# Designing a minibinder for an Arenimonas DUF3828 protein

The target is a DUF3828 domain-containing protein from Arenimonas.

Target sequence: MLLATALLAAALPAMADNAILRLRQFLDAHGRQDGLPKGAEAVAIAPHLSAALNAAIESARAEQAAFVRDNPGEKPPYIEGKLFTSVLFEPFTAYAPVMPAGGCPAPRCVIRVDFVDAASSPDVAWHDEYVLVLEDDRWRIDDVHFRGGFDFGNHGSLRASLPAPVAR

Starting minibinder: MKRREEAKERALGFYKKDDKEKKKEVIEKAKEKAIRKAKEKGGEDIEIEKIEFSEWKNVDDEEMVSVLVTAKYYRWVDEDEEEQ

Modelled complex:
Amino acid sequence: MLLATALLAAALPAMADNAILRLRQFLDAHGRQDGLPKGAEAVAIAPHLSAALNAAIESARAEQAAFVRDNPGEKPPYIEGKLFTSVLFEPFTAYAPVMPAGGCPAPRCVIRVDFVDAASSPDVAWHDEYVLVLEDDRWRIDDVHFRGGFDFGNHGSLRASLPAPVAR
Amino acid sequence: MKRREEAKERALGFYKKDDKEKKKEVIEKAKEKAIRKAKEKGGEDIEIEKIEFSEWKNVDDEEMVSVLVTAKYYRWVDEDEEEQ
């Protein structure tokens, strides 16, 4: 009598998207973005963002364009400073995402990212929280909650600092 | 057509509240950073417009000061072309 040894083959889902990996790809390439993205920057950044966040950025660009048209010679809104993190005028030199204790269940995940500016003495450290949403089977950034608390920094959230989407 | 527009560039520095020697060094480095950023953007007639300070505590609970330096400068821009 032969005992059949059954091999349990775990069939892994082939196409599950990785929220931490998407966030790292975004921060490496675009985390230091100054101001509203334009031209080639906007094209490169857009796939990383949710439809709602892209629409808010488009509304901000439209507002900026209208301001420049209506107020020549005045400083337009949204022109300077880091768009995606608390510290406005200096780039972070390193970052580390913190895996949420429960993982990243679809359709929404909030990921803490610890940042360092090691160009300062001592090092300056802060964190922000990145809200990711699953759209079209890809994790995309929907908002950034700014947690640095600096007077000379971004406050609240990225979505709250941008205008609501306007005319289509 | 070209026109001359006023612009601003900003830089931050950080130092421990109790370190008076570091304070002077950090402020001067922040000024140099703001000026360098303005030059990199083609700025002319660069001047330090203001210096602002804010207190905070770092992750080690140490009293820190942030210094924000604003440099004012002028650059030539084409009306329909961004940044040149």

Every structure and binding outcome here is computed, and none comes from an experiment.

## The strands facing target V124, D151 and F152

Problem: Binder F14, on strand 1, rests against target V124. Binder S54, on strand 2, hydrogen-bonds to target D151 and touches F152. If the starting design, our baseline, acquires F14M and S54N, which way does predicted binding move?

Solution: Downward, most likely. The variant has no reliable placement on the target. Losing a rigid ring or crowding the serine's space could each be responsible.

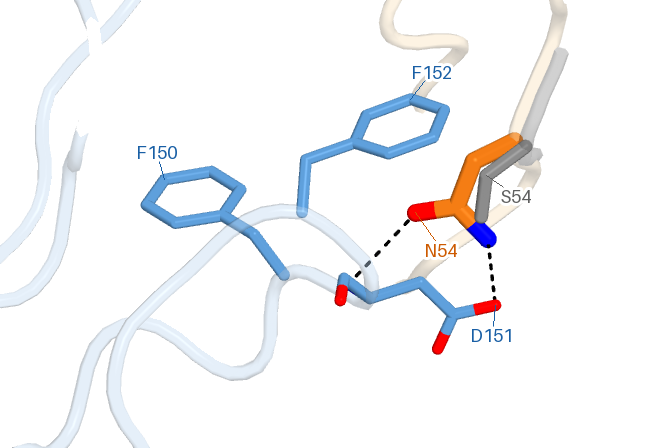
S54N near target F150, D151 and F152, with the old side chain gray, the new one orange and target residues blue. In every panel, a dashed line is a polar contact in that particular model; the description keeps to bonds found in a majority of the models.

Problem: Binder S66, on strand 3, touches target F152. Does the S66D variant bind more tightly than the baseline?

Solution: No, it is predicted to bind about as tightly, so S66 stays. The aspartate keeps F152, reaches target F150 and hydrogen-bonds to the D151 backbone. Placing a negative charge near D151 may offset those additions.

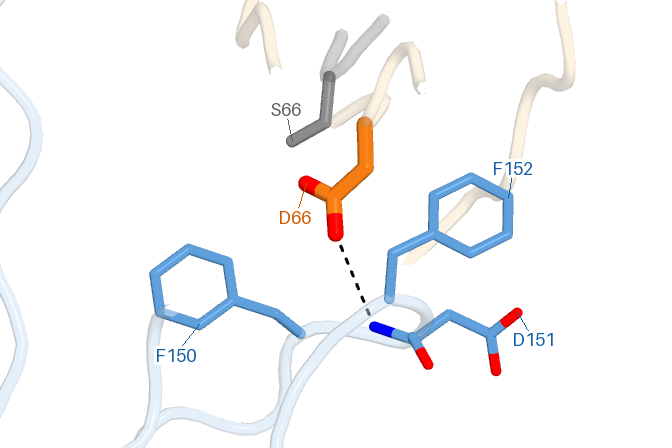
S66D beside target F150, D151 and F152.

## The helix and neighbouring strands

Problem: K22, on the binder's helix, grazes target S121, while E52 on strand 2 lies against target F152. Would K22R with E52D be a gain or a loss?

Solution: Neither, by prediction, and the baseline stands. R22 hydrogen-bonds to S121 and D52 still meets F152. An exposed hydrogen bond may add little, since water makes an equally good partner.

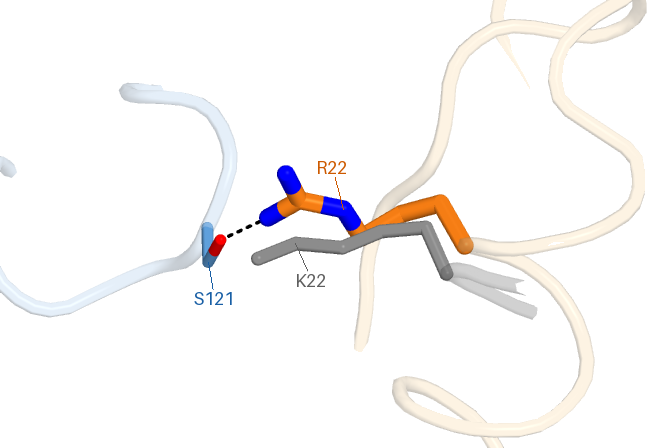
K22R next to target S121.

Problem: Binder L68, on strand 3, contacts target F89 and F152, and K22 only brushes S121. Does a variant with K22Y and L68D bind more tightly or more loosely?

Solution: More loosely, the prediction says, and its position is uncertain. A charge in place of a leucine between aromatic rings is the likelier cause, though the tyrosine is not tested alone.

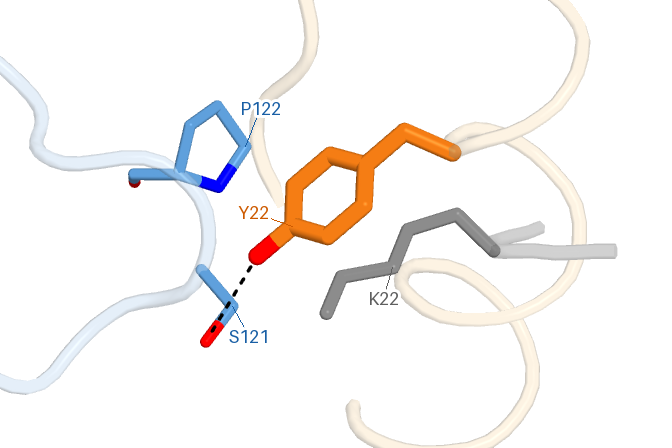
K22Y near target S121 and P122.

Problem: Binder E62, on strand 3, makes no lasting contact with the target. Is E62D an upgrade or a downgrade?

Solution: Neither; it is a predicted sideways move and is not kept. D62 also stays clear of the target, so shortening this acid probably changes little.

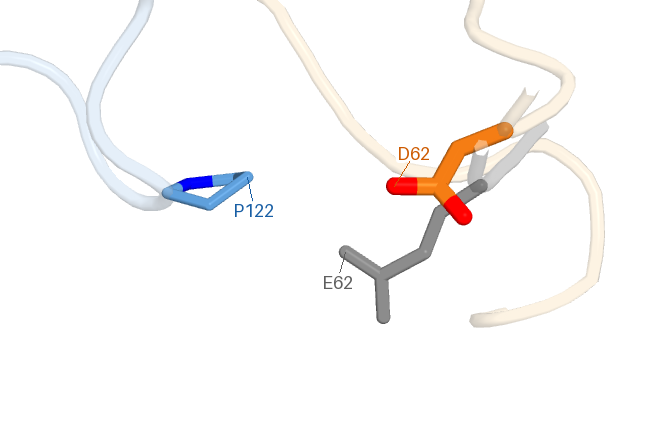
E62D with target P122.

## Across the binder's sheet

Problem: Binder F14 meets target V124, and binder E52 meets target F152. Is complex formation favored or disfavored by F14L with E52N?

Solution: Disfavored in the prediction, with no dependable binding arrangement. Position 52 has already tolerated the similarly sized aspartate, whereas both variants lacking F14 fare worse. That suggests the ring matters, without isolating it.

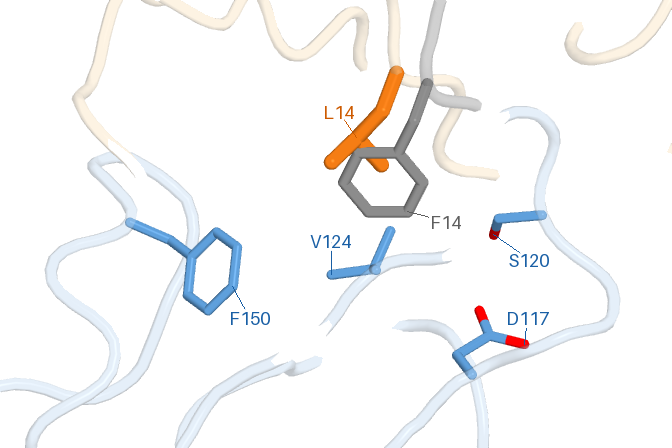
F14L among target D117, S120, V124 and F150.

Problem: Binder L12, on strand 1, touches target F89, E90 and F152, and its backbone hydrogen-bonds to E90. Binder S54 hydrogen-bonds to target D151. Where would L12F with S54N send binding?

Solution: Sharply downward, most likely, leaving no trustworthy placement. A phenylalanine may be too bulky between the target's rings, but S54N now appears in two weaker variants and could share the blame.

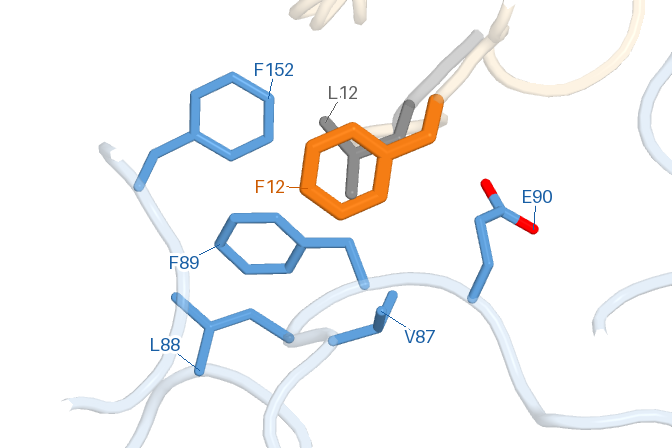
L12F near target V87, L88, F89, E90 and F152.

Problem: Binder N58, on strand 2, has no persistent target contact. Does the N58L variant bind more tightly than the baseline?

Solution: No, less tightly by prediction, and the complex becomes uncertain. The contacts do not explain this. Asparagine might help shape the adjoining binder loop.

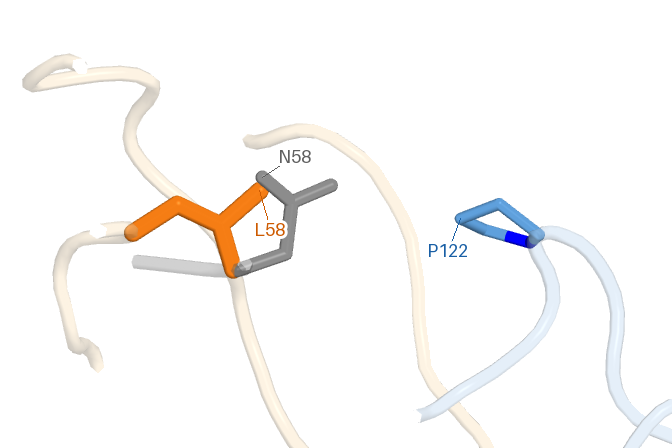
N58L with target P122.

Problem: Binder K16, on strand 1, leans on target P122, and binder E52 on target F152. Would K16E with E52Q be a gain or a loss?

Solution: Neither is predicted, so the baseline holds. E16 lets go of P122, while Q52 keeps F152. Unless the two effects cancel, neither the lysine's contact nor the charge at 52 contributes much.

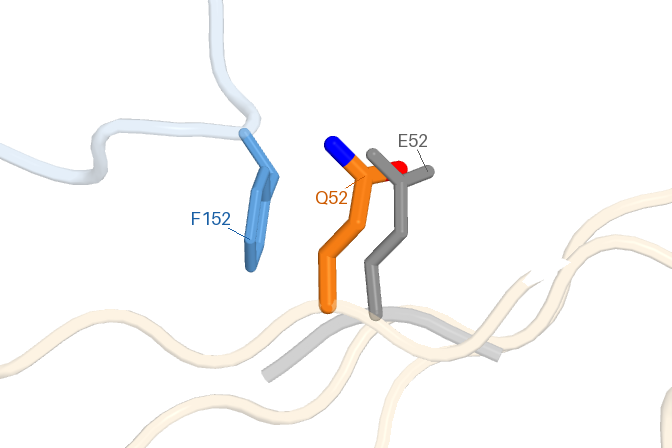
E52Q against target F152.

Problem: Binder K8, on strand 1, makes no regular target contact, while L68 meets target F89 and F152. Do K8R and L68I together tighten or loosen binding?

Solution: They loosen it in the prediction, and no clear arrangement emerges. Isoleucine is hydrophobic too but branches closer to the backbone, so leucine's shape may matter. K8R cannot be ruled out.

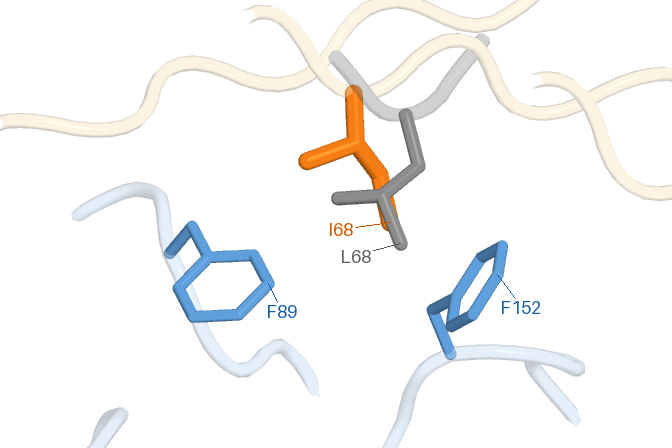
L68I beside target F89 and F152.

## Around target E80, F89, E90 and P122

Problem: Binder R10, on strand 1, forms a salt bridge with target E80, touches F89 and sits near the like charge of K75. Binder K33, on the helix, forms a salt bridge with target E90. Is R10L with K33E an upgrade or a downgrade?

Solution: A large predicted downgrade, with no credible placement. Both salt bridges become impossible, and E33 would put an acid beside target E90. That repulsion is a plausible cause, though the substitutions are not separated.

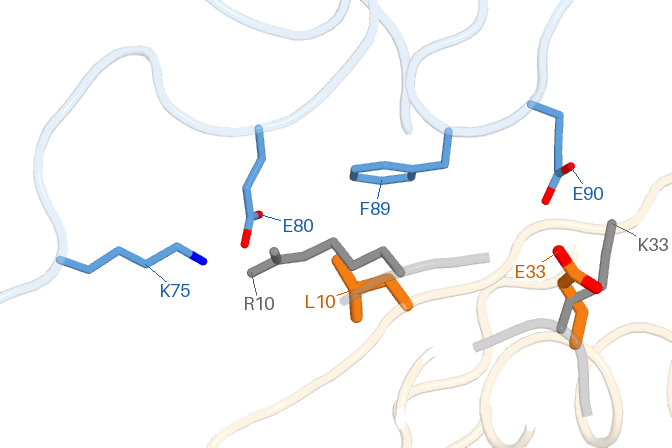
R10L and K33E with target K75, E80, F89 and E90.

Problem: Binder A11, on strand 1, skims target F89 and E90, and the loop residue V59 touches target A125. Do A11F and V59A favor or disfavor complex formation?

Solution: They are predicted to disfavor it, and the binder's position is unresolved. The new ring may crowd its surroundings, or the smaller alanine may give up a useful contact.

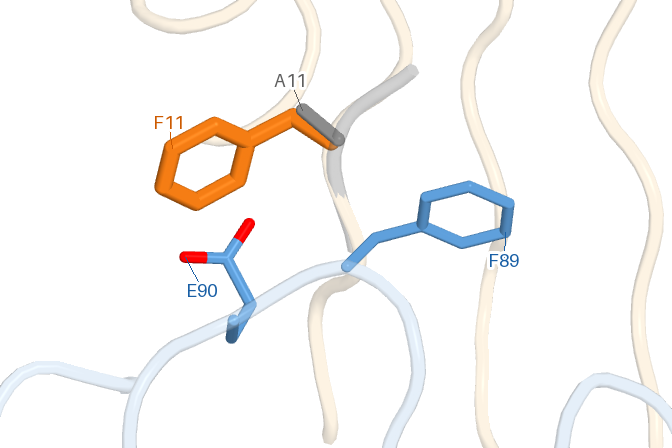
A11F near target F89 and E90.

Problem: Binder E9, on strand 1, holds no consistent contact with the target. If the baseline acquires E9Y, which way does binding move?

Solution: Far downward, most likely, with no convincing complex. Contacts offer no explanation, although an effect on the binder's own fold is possible.

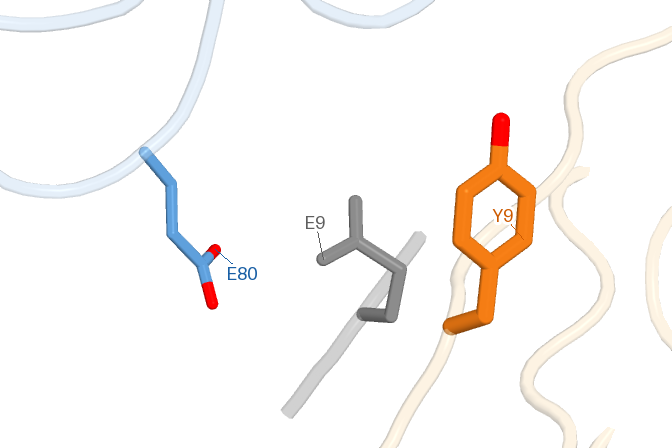
E9Y with target E80.

Problem: Binder K16 lies against target P122. Does the K16Y variant bind more tightly than the baseline?

Solution: Yes, it is predicted to bind more tightly, and it becomes the baseline. Y16 touches the same proline. Aromatic rings stack well on proline, so tyrosine may make good use of a spot where lysine and glutamate seem to offer little.

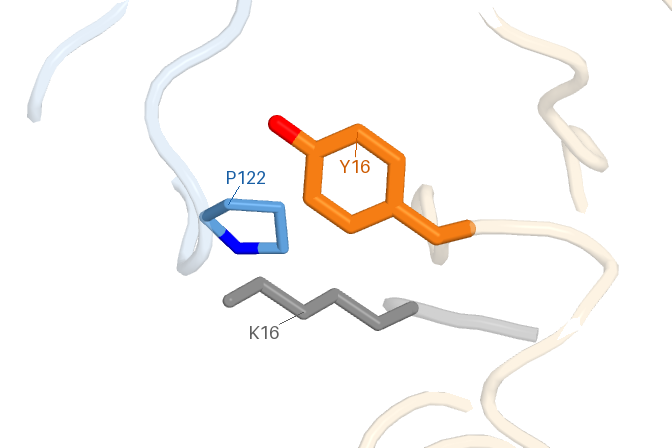
K16Y against target P122.

Problem: Binder R10 pairs with target E80, touches F89 and lies near K75. Binder L12 contacts target F89, E90 and F152. Would R10F with L12Q be a gain or a loss for the new baseline?

Solution: A predicted gain, and both are carried forward. F10 lies against E80 and F89, giving up the salt bridge but removing the like charge near K75. Q12 hydrogen-bonds to the backbones of target F89 and F152, still touches F89 and E90, and keeps its backbone bond to E90. Binder S66 loses contact with F152.

Either substitution could drive the gain. Glutamine may satisfy backbone groups that leucine and phenylalanine side chains cannot. The arginine is evidently dispensable here, which adds to the suspicion around K33E earlier.

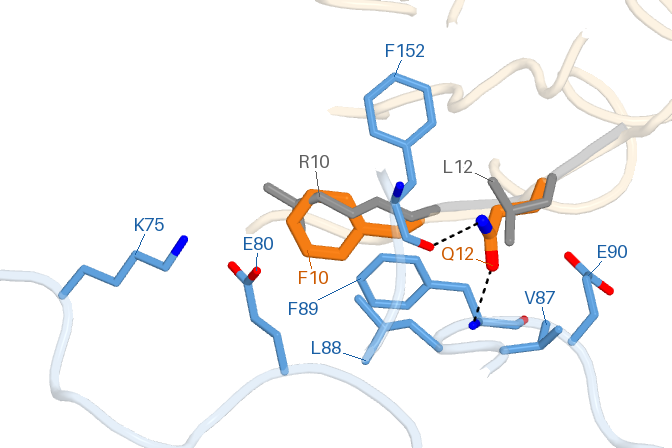
L12Q and R10F among target K75, E80, V87, L88, F89, E90 and F152.

Problem: K37, on the binder's helix, hydrogen-bonds to the target F89 backbone and forms a salt bridge with E90. Binder D60, in a loop, has no stable target contact. Does a variant with K37R and D60E bind more tightly or more loosely?

Solution: More tightly than the baseline, by prediction, so both are kept. R37 makes the same interactions as the lysine, and E60 stays off the target, so the contacts do not explain the gain. Arginine's broad, charged tip may hold both partners more comfortably, but its contribution is not isolated.

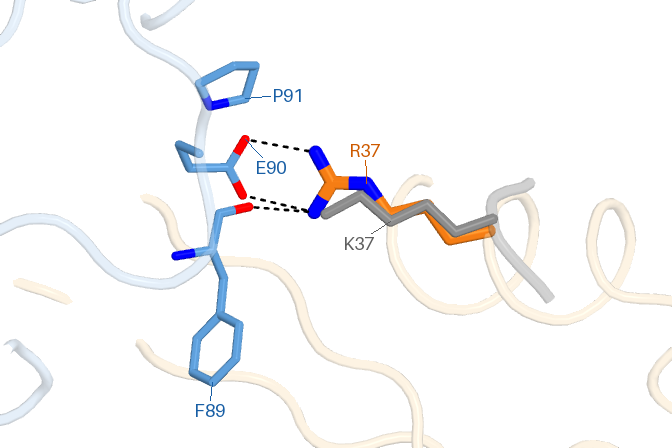
K37R beside target F89, E90 and P91.

## The whole interface

The best design carries R10F, L12Q, K16Y, K37R and D60E. Its predicted binding is far better than the starting design's, and its interface is modelled with confidence.

Final sequence: MKRREEAKEFAQGFYYKDDKEKKKEVIEKAKEKAIRRAKEKGGEDIEIEKIEFSEWKNVEDEEMVSVLVTAKYYRWVDEDEEEQ

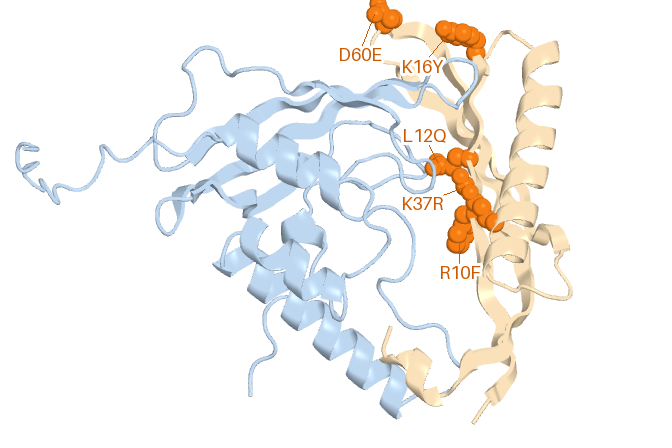
The final complex, with the target pale blue, the binder pale orange and side chains that differ from the start as orange spheres.

## What this target wants

Around target F89 and E90, the predictions favor an aromatic ring at binder position 10, a glutamine at 12 that reaches the target backbone, and positive charges at 33 and 37. Target P122 appears to suit tyrosine at 16, the only improvement traced to a single substitution.

The favored design also keeps hydrophobic side chains against the target: F14 on V124 and F150, W56 on F150, V59 on A125, and L68 on F89 and F152. The small binder residue S54 hydrogen-bonds to target D151, and binder K22 to target S121. Positions 52, 62 and 66 tolerate some polar swaps with no predicted benefit.

The predictions argue against an acid at 33, added bulk at 11 or 54, phenylalanine at 12, and the replacements tried for F14 and L68, although all of that evidence comes from paired substitutions. They also disfavor E9Y and N58L individually, so a binder position without target contacts is not necessarily free to change.